# Substitutions in a minibinder against a Bacteroidales thioesterase domain-containing protein

The target is a thioesterase domain-containing protein from Bacteroidales.

Target sequence: MNIDREKKIIDGRDGLSKTLGMEFLSTPEPDTCMARMHVDGRNTQPFGFLSGGASLALAENLAGVGSLALCPDRLAVGINVSGSHVQAVREGDTVTALARLQYKGHTLHQWLVDIRNSRGDLISTVHVTNYVLPAKGKSGAQKTTEDKDNSERKDAE

Starting binder sequence: MTREEAIELIELALEQLRELVKKRNNSDGKSDEELEDLDEEIEEVESVIMHLAKKYGLDEEAIRKIIEDILNN

Computed backbone of the complex, before any changes:
Amino acid sequence: MNIDREKKIIDGRDGLSKTLGMEFLSTPEPDTCMARMHVDGRNTQPFGFLSGGASLALAENLAGVGSLALCPDRLAVGINVSGSHVQAVREGDTVTALARLQYKGHTLHQWLVDIRNSRGDLISTVHVTNYVLPAKGKSGAQKTTEDKDNSERKDAE
Amino acid sequence: MTREEAIELIELALEQLRELVKKRNNSDGKSDEELEDLDEEIEEVESVIMHLAKKYGLDEEAIRKIIEDILNN
């Protein structure tokens, strides 16, 4: 999916994704998005390995970007993040996260995020559930053509 | 997310549920598909509320009664 708009929003603000060094990337598929993160002192545990918590943060932030791109007039809040870490990653490597949409409801999104090292080995699998809030300023306002993207298209999950 | 933040999010979700039920109860001029979409969204919002209540150790029975009151109005 194209996430260039969401990248600009993130680049214009301070936040955890900047603090940990995340870079968000568009993908050719309409139901995926991607992020990279260099493993260094911003995101490592004291022994020089990528923190499991940083991997969860990477997945949650990427899934948030994906939900915002699907619903650009709404906010998305992560309400569940559950992950398994299967391989350690040393400082100096770069990890790549791929988020794939598993369920696109009216108010819920579920993402599956696979995180891989520079060699392509799976290091973590993370499930993220997002609650997609109602659009701001919609009290009394009617649906418009700008609001069609999410509420009128129900692509298969 | 803190327990207090989860309570605030549940309150927002309860308000969303009230609005959806009002739309659902005003069925005049709506297609069967539109009514089904409202019912699906209502179920999803209920699921959000109960998930948060369970995860943060809130009184699920009390929250379920609030949801039932909303659904019956």

None of these binders has been made or assayed, so all structures and binding effects are computed predictions.

## Step 1: L9→F and A13→N

Binder residues L9 and A13, in the first helix, both rest against target Y131. What happens with an aromatic ring at 9 and a polar amide at 13?

Prediction: The pair is expected to reduce affinity sharply, and the starting design remains the current lead. No reliable binding arrangement emerges. Both side chains grow, so they may crowd the tyrosine.

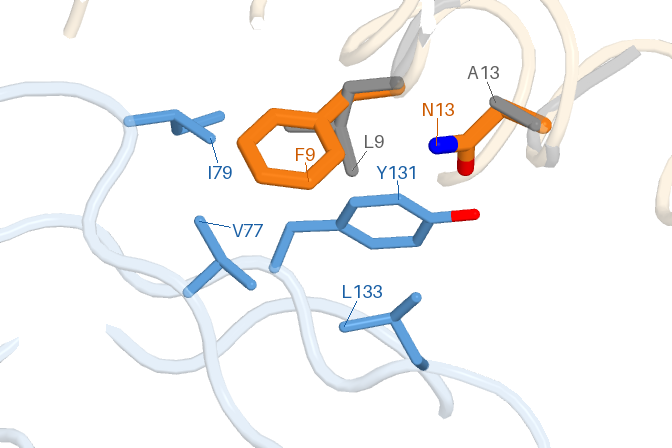
L9→F and A13→N near target V77, I79, Y131 and L133, with old side chains gray, new ones orange and target residues blue. Dashes in these pictures mark polar contacts in a single prediction; some don't hold up in repeat predictions, and the text doesn't count them.

## Step 2: D37→L and E44→M

In the binder's second helix, D37 touches target H106, while E44 hydrogen-bonds to target Y103 and the backbone of H106, T107 and L108. What if both acids become hydrophobic?

Prediction: Affinity is expected to fall steeply, and the variant is set aside. Its position on the target is uncertain. A carboxylate can accept hydrogen bonds from several backbone NH groups at once, so methionine probably removes an anchor, though L37 may contribute.

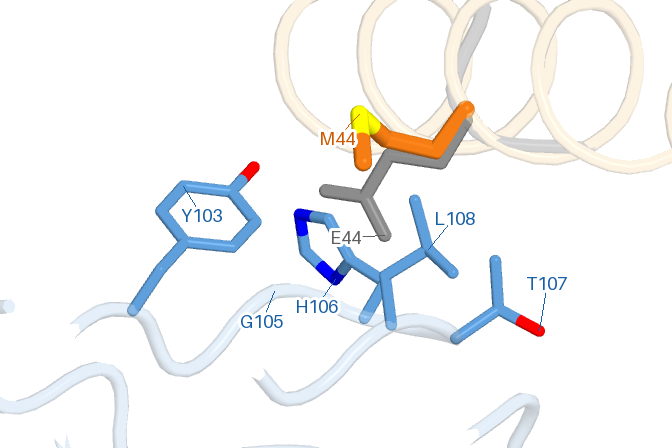
E44→M beside target Y103 and G105 through L108.

## Step 3: L9→R and D37→V

Binder L9 meets target Y131, and binder D37 meets target H106. How does the design fare with a charge added at 9 and removed at 37?

Prediction: A large reduction in affinity is expected, so neither substitution stays. No dependable complex is found. Arginine may suit a greasy contact poorly, and valine is less favorable in a helix than many residues.

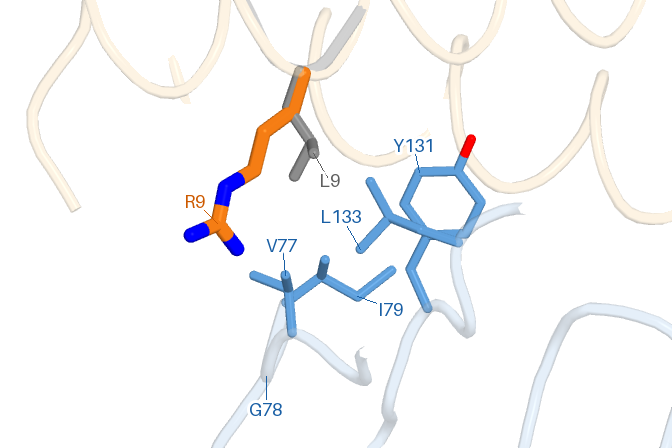
L9→R near target V77, I79, Y131 and L133.

## Step 4: Q16→H and N25→K

In the first helix, binder Q16 hydrogen-bonds to target T107 and Y131 and touches P134, while binder N25 has no lasting contact. What do histidine and lysine bring?

Prediction: They are expected to enhance affinity, and this variant becomes the current lead. H16 keeps the bond to Y131 and lies against target T107, L133 and P134, while K25 stays out of contact. The binder shifts, bringing its L12 onto target L133 and its E41 into a salt bridge with target R74. A ring that both packs and hydrogen-bonds plausibly helps, although the two substitutions cannot be separated.

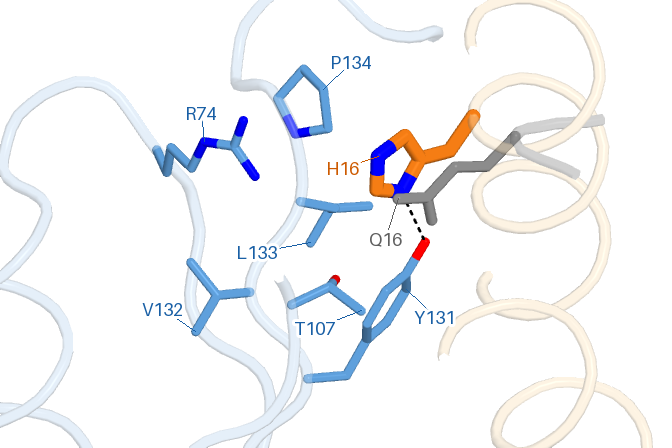
Q16→H among target R74, T107, Y131, L133 and P134.

## Step 5: E36→I and H51→F

In the second helix, binder E36 has no regular target partner. Binder H51 touches target I79 and N80 and hydrogen-bonds to the I79 backbone. What follows when both turn nonpolar?

Prediction: Enhanced affinity is expected, and both substitutions join the current lead. F51 gives up the hydrogen bond but still covers I79 and N80, and binder K55 gains a hydrogen bond to N80. I36 makes no steady contact. Phenylalanine may be a better partner for the hydrophobic I79, though an indirect effect of I36 is possible.

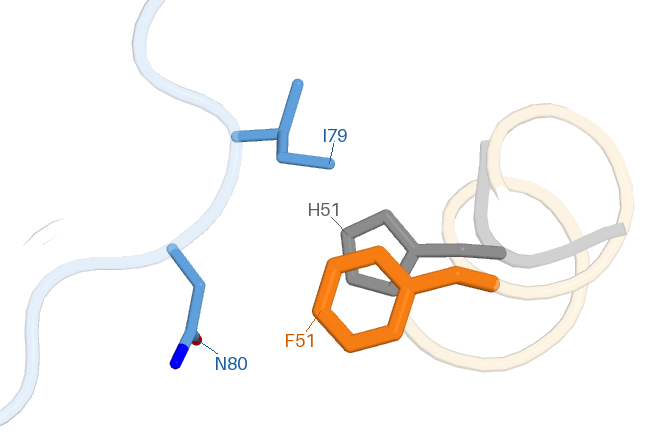
H51→F next to target I79 and N80.

## Step 6: L14→Y and I42→M

Neither binder L14, in the first helix, nor I42, in the second, consistently touches the target. What is the effect of tyrosine and methionine there?

Prediction: This step is expected to enhance affinity, so the current lead now also carries Y14 and M42. Neither forms a steady target contact, leaving the gain unexplained by the interface. Altered packing within the binder is one possibility.

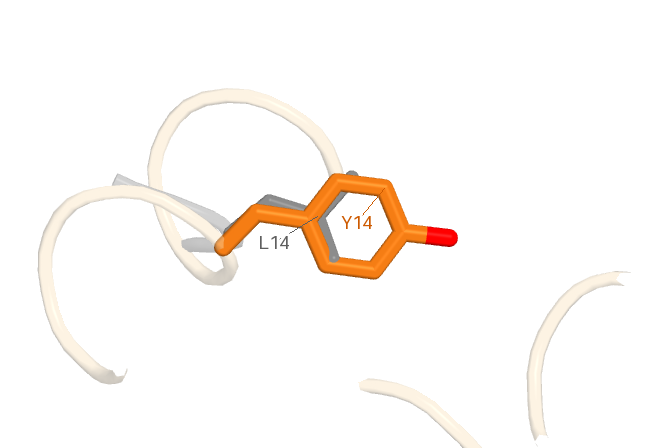
L14→Y, with no target residue close enough to draw.

## Step 7: E19→R and E41→L

Binder E19 has no persistent contact, whereas binder E41 pairs with target R74 and touches H106 and T107. What if the first becomes basic and the second hydrophobic?

Prediction: Affinity is expected to drop substantially, and the current lead stands. L41 still reaches H106 and T107 but cannot form the salt bridge, and R19 only grazes target P134 and E152. The binder moves, and its L12 leaves target L133. The lost charge pair is a likely contributor.

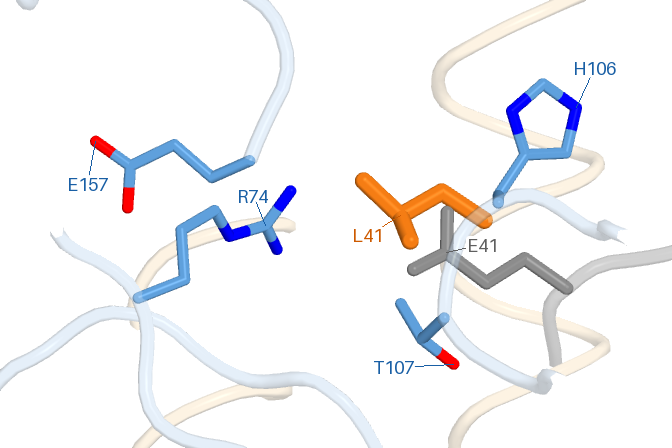
E41→L near target R74, H106 and T107.

## Step 8: M1→V and H16→L

Binder M1, at the chain's start, brushes target G78 and I79. Binder H16 hydrogen-bonds to target Y131 and nestles against T107, L133 and P134. How do valine and leucine compare?

Prediction: The pair is expected to reduce affinity greatly and is not kept. The model cannot place the binder with certainty. Since M1 contributes little contact, suspicion falls on leucine, which lacks both the flat ring and the hydrogen bond.

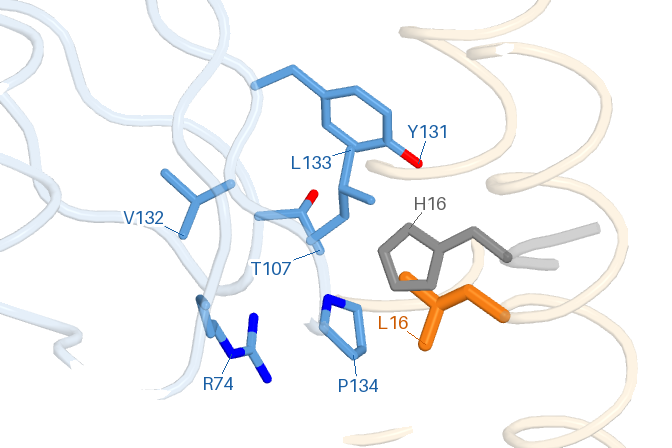
H16→L among target T107, Y131, L133 and P134.

## Step 9: H16→L and D37→S

Binder H16 bonds to target Y131, and binder D37 leans on target H106. What happens when leucine at 16 comes with a small serine at 37?

Prediction: Again a steep fall in affinity is expected, leaving the current lead in place. No trustworthy complex results. Two losses sharing L16 strengthen the case for histidine, without clearing S37.

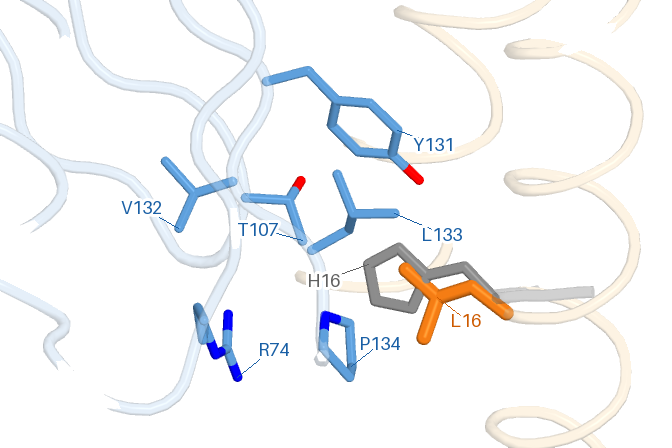
H16→L near target R74, T107 and Y131 through P134.

## Step 10: L9→N and L52→E

Binder L9 now contacts target V77 and Y131, and binder L52, in the second helix, contacts target I79. What do polar replacements do here?

Prediction: They are expected to reduce affinity markedly and are dropped. The binder repositions, with N9 only skimming V77, I79 and Y131, and E52 still against I79. These largely nonpolar partners probably offer little compensation for taking an amide or an acid out of water.

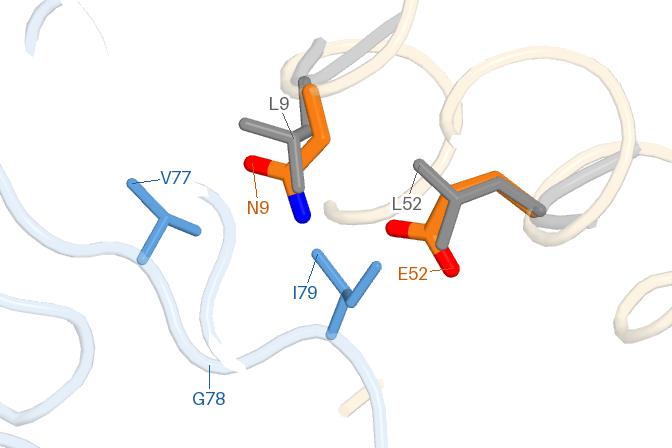
L9→N and L52→E near target V77, G78 and I79.

## Step 11: H16→Y and V48→E

Binder H16 sits between target T107, Y131, L133 and P134. Binder V48, in the second helix, meets target I79, L108 and Y131. What of a larger ring at 16 and an acid at 48?

Prediction: Much lower affinity is expected, so the current lead is unchanged. The binding arrangement is unresolved. Glutamate would probably bury a charge in a hydrophobic patch, and tyrosine may overfill the histidine's site.

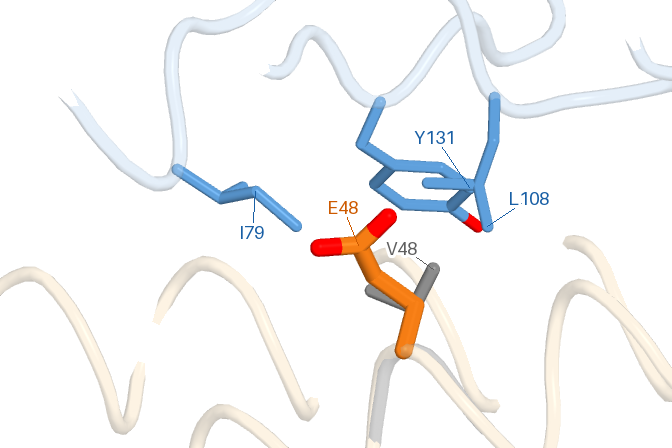
V48→E facing target I79, L108 and Y131.

## Step 12: E41→D and V45→I

Binder E41 forms the salt bridge with target R74, and nearby binder V45 lightly contacts target T107 and Y131. What if the acid shortens and the valine grows?

Prediction: This step is expected to reduce affinity considerably and is not adopted. D41 hydrogen-bonds to target H106 instead of pairing with R74, and I45 rests on T107. As the binder shifts, its E40 loses a hydrogen bond to H106, and its E44 loses both the H106 backbone bond and contact with target G105. Charge alone seems insufficient at 41, though the bulkier I45 could also displace the helix.

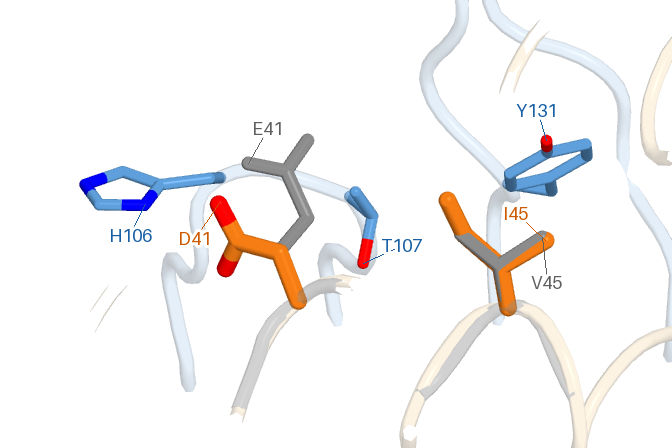
E41→D and V45→I near target H106, T107 and Y131.

## Step 13: D37→E and V48→I

Binder D37 touches target H106, and binder V48 touches target I79, L108 and Y131. What does one extra carbon in each side chain do?

Prediction: Affinity is expected to stay about the same, and the current lead is retained. E37 and I48 keep the same partners. Preserving the acid at 37 and the branched hydrocarbon at 48 probably explains the tolerance.

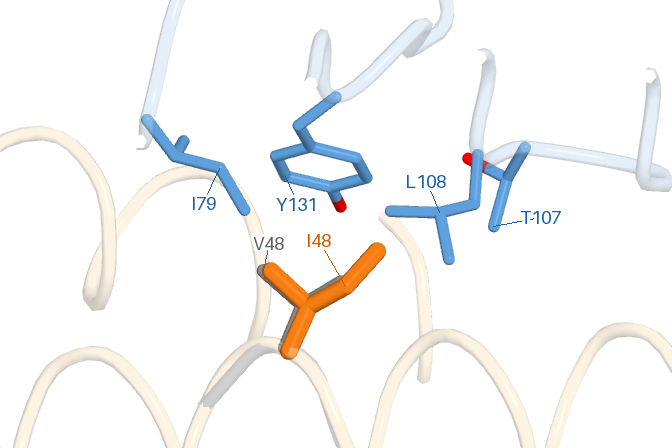
V48→I beside target I79, T107, L108 and Y131.

## Step 14: L9→Y and E44→K

Binder L9 lies on target V77 and Y131, while binder E44 hydrogen-bonds to the target backbone from H106 to L108. How do an aromatic residue and a charge reversal fare?

Prediction: A severe reduction in affinity is expected, and both are discarded. No convincing complex appears. Like methionine, lysine cannot replace the carboxylate as a hydrogen-bond acceptor, and tyrosine may fit position 9 poorly.

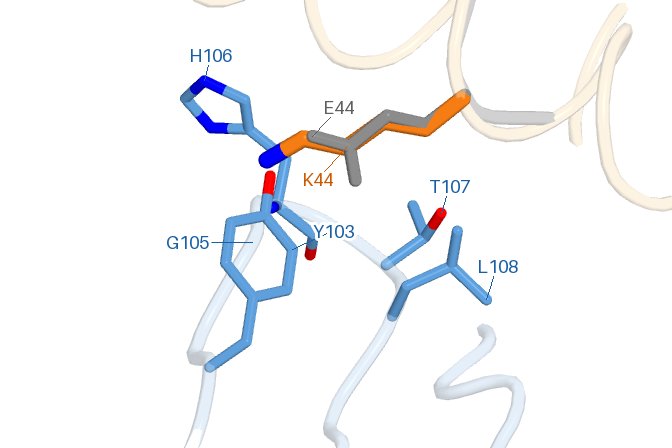
E44→K beside target Y103 and G105 through L108.

## Step 15: E41→Y and K55→R

Binder E41 pairs with target R74. Binder K55, late in the second helix, hydrogen-bonds to target N80 and the I79 backbone. What changes with tyrosine and arginine?

Prediction: The pair is expected to reduce affinity strongly, so the current lead holds. Y41 touches target H106 and T107 without a salt bridge, and R55 keeps only the N80 bond. Binder D37 gains a hydrogen bond to H106 as binder E40 loses its own. Weakened polar contacts at both ends of the interface probably add up.

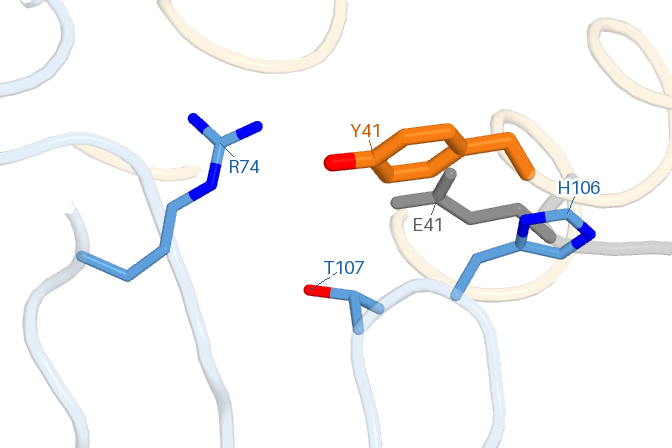
E41→Y near target R74, H106 and T107.

## Step 16: E40→T and K55→R

Binder E40, in the second helix, hydrogen-bonds to target H106, and binder K55 bonds to target I79 and N80. What happens when threonine accompanies the arginine?

Prediction: Affinity is expected to be far lower, and neither is carried forward. T40 touches H106 without bonding to it, and R55 again misses the I79 backbone. Threonine may be too short, and arginine's broad tip may not fit where lysine's amine does.

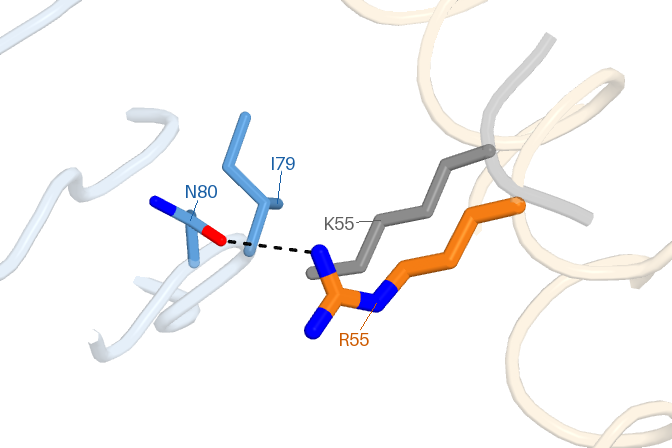
K55→R next to target I79 and N80.

## Step 17: L9→W and D37→R

Binder L9 contacts target V77 and Y131, and binder D37 contacts target H106. What do two much larger side chains do?

Prediction: They are expected to reduce affinity heavily and are set aside. In a shifted complex, W9 meets target V77 and L133 but no longer Y131, while R37 remains on H106. Tryptophan may force the rearrangement, though the charge reversal could also matter.

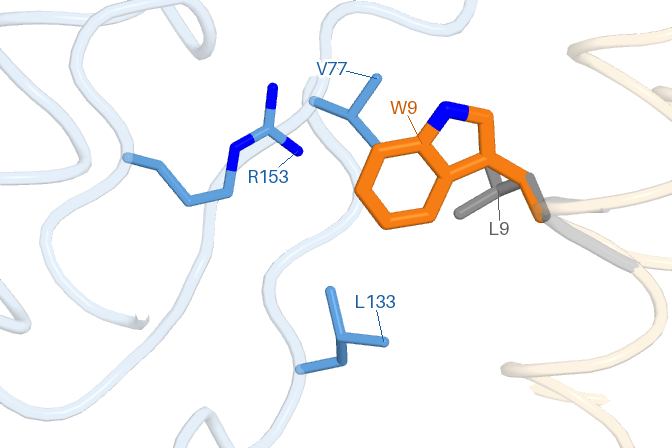
L9→W near target V77, L133 and R153.

## Step 18: L9→A and E41→W

Binder L9 rests on target V77 and Y131, and binder E41 bridges to target R74. What if the first shrinks and the second becomes a large ring?

Prediction: A major loss of affinity is expected, and the current lead stays. The binder finds no well-defined placement. Alanine probably leaves a gap in the packing, and tryptophan cannot supply the negative charge.

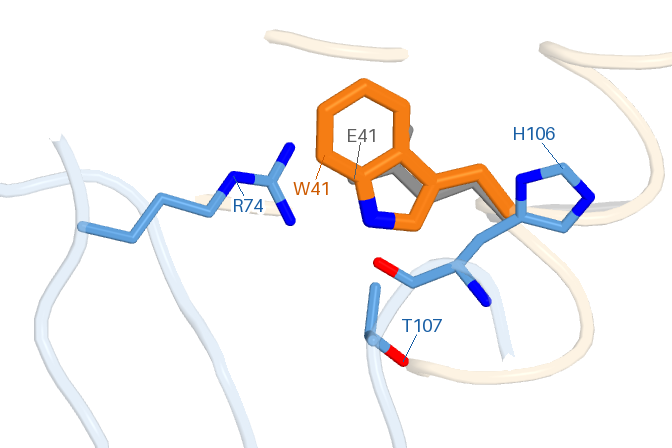
E41→W near target R74, H106 and T107.

## Step 19: E41→S and F51→W

Binder E41 reaches target R74, H106 and T107, while binder F51 covers target I79 and N80. How do a smaller residue at 41 and a larger one at 51 fare?

Prediction: This pair is expected to reduce affinity sharply and is not kept. The binder shifts, with S41 scarcely reaching H106 and T107, while W51 retains phenylalanine's partners. The missing salt bridge is the likelier cause, since every replacement of E41 accompanies a large predicted loss.

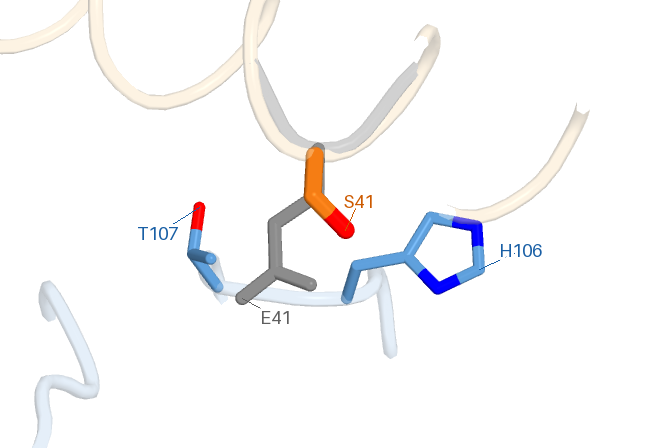
E41→S near target H106 and T107.

## The final design

The best design comes from step 6 and carries L14→Y, Q16→H, N25→K, E36→I, I42→M and H51→F. Its modelled interface is confident, and its predicted affinity is far above that of the starting design.

Final binder sequence: MTREEAIELIELAYEHLRELVKKRKNSDGKSDEELIDLDEEMEEVESVIMFLAKKYGLDEEAIRKIIEDILNN

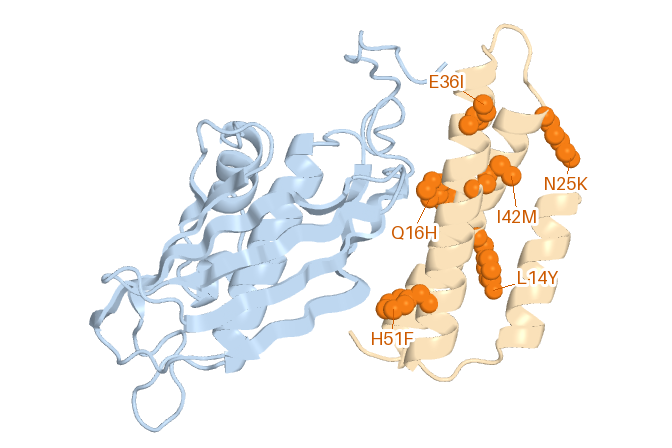
The final complex, with the target pale blue, the binder pale orange and side chains that differ from the start as orange spheres.

## What this target wants from a binder

The predictions favor hydrophobic packing on the target's strands, flanked by well-placed polar contacts. Because substitutions always come in pairs, each preference is an inference.

Against target V77, I79, L108, Y131 and L133, they favor nonpolar binder residues: leucine at 9, 12 and 52, alanine at 13, valine or isoleucine at 48, and phenylalanine at 51. Histidine at 16 adds both ring packing and a hydrogen bond to target Y131.

The target's G105 to T107 loop and nearby R74 suit acids. Binder E44 engages the backbone, E40 bonds to H106 and E41 reaches R74, while position 37 appears to accept either acid. At the other end, lysine at 55 bonds to both target N80 and the I79 backbone.

The predictions argue against polar or charged groups in the hydrophobic patch, resizing L9, exchanging H16 for leucine or tyrosine, replacing or shortening the interface glutamates, and putting arginine at 55.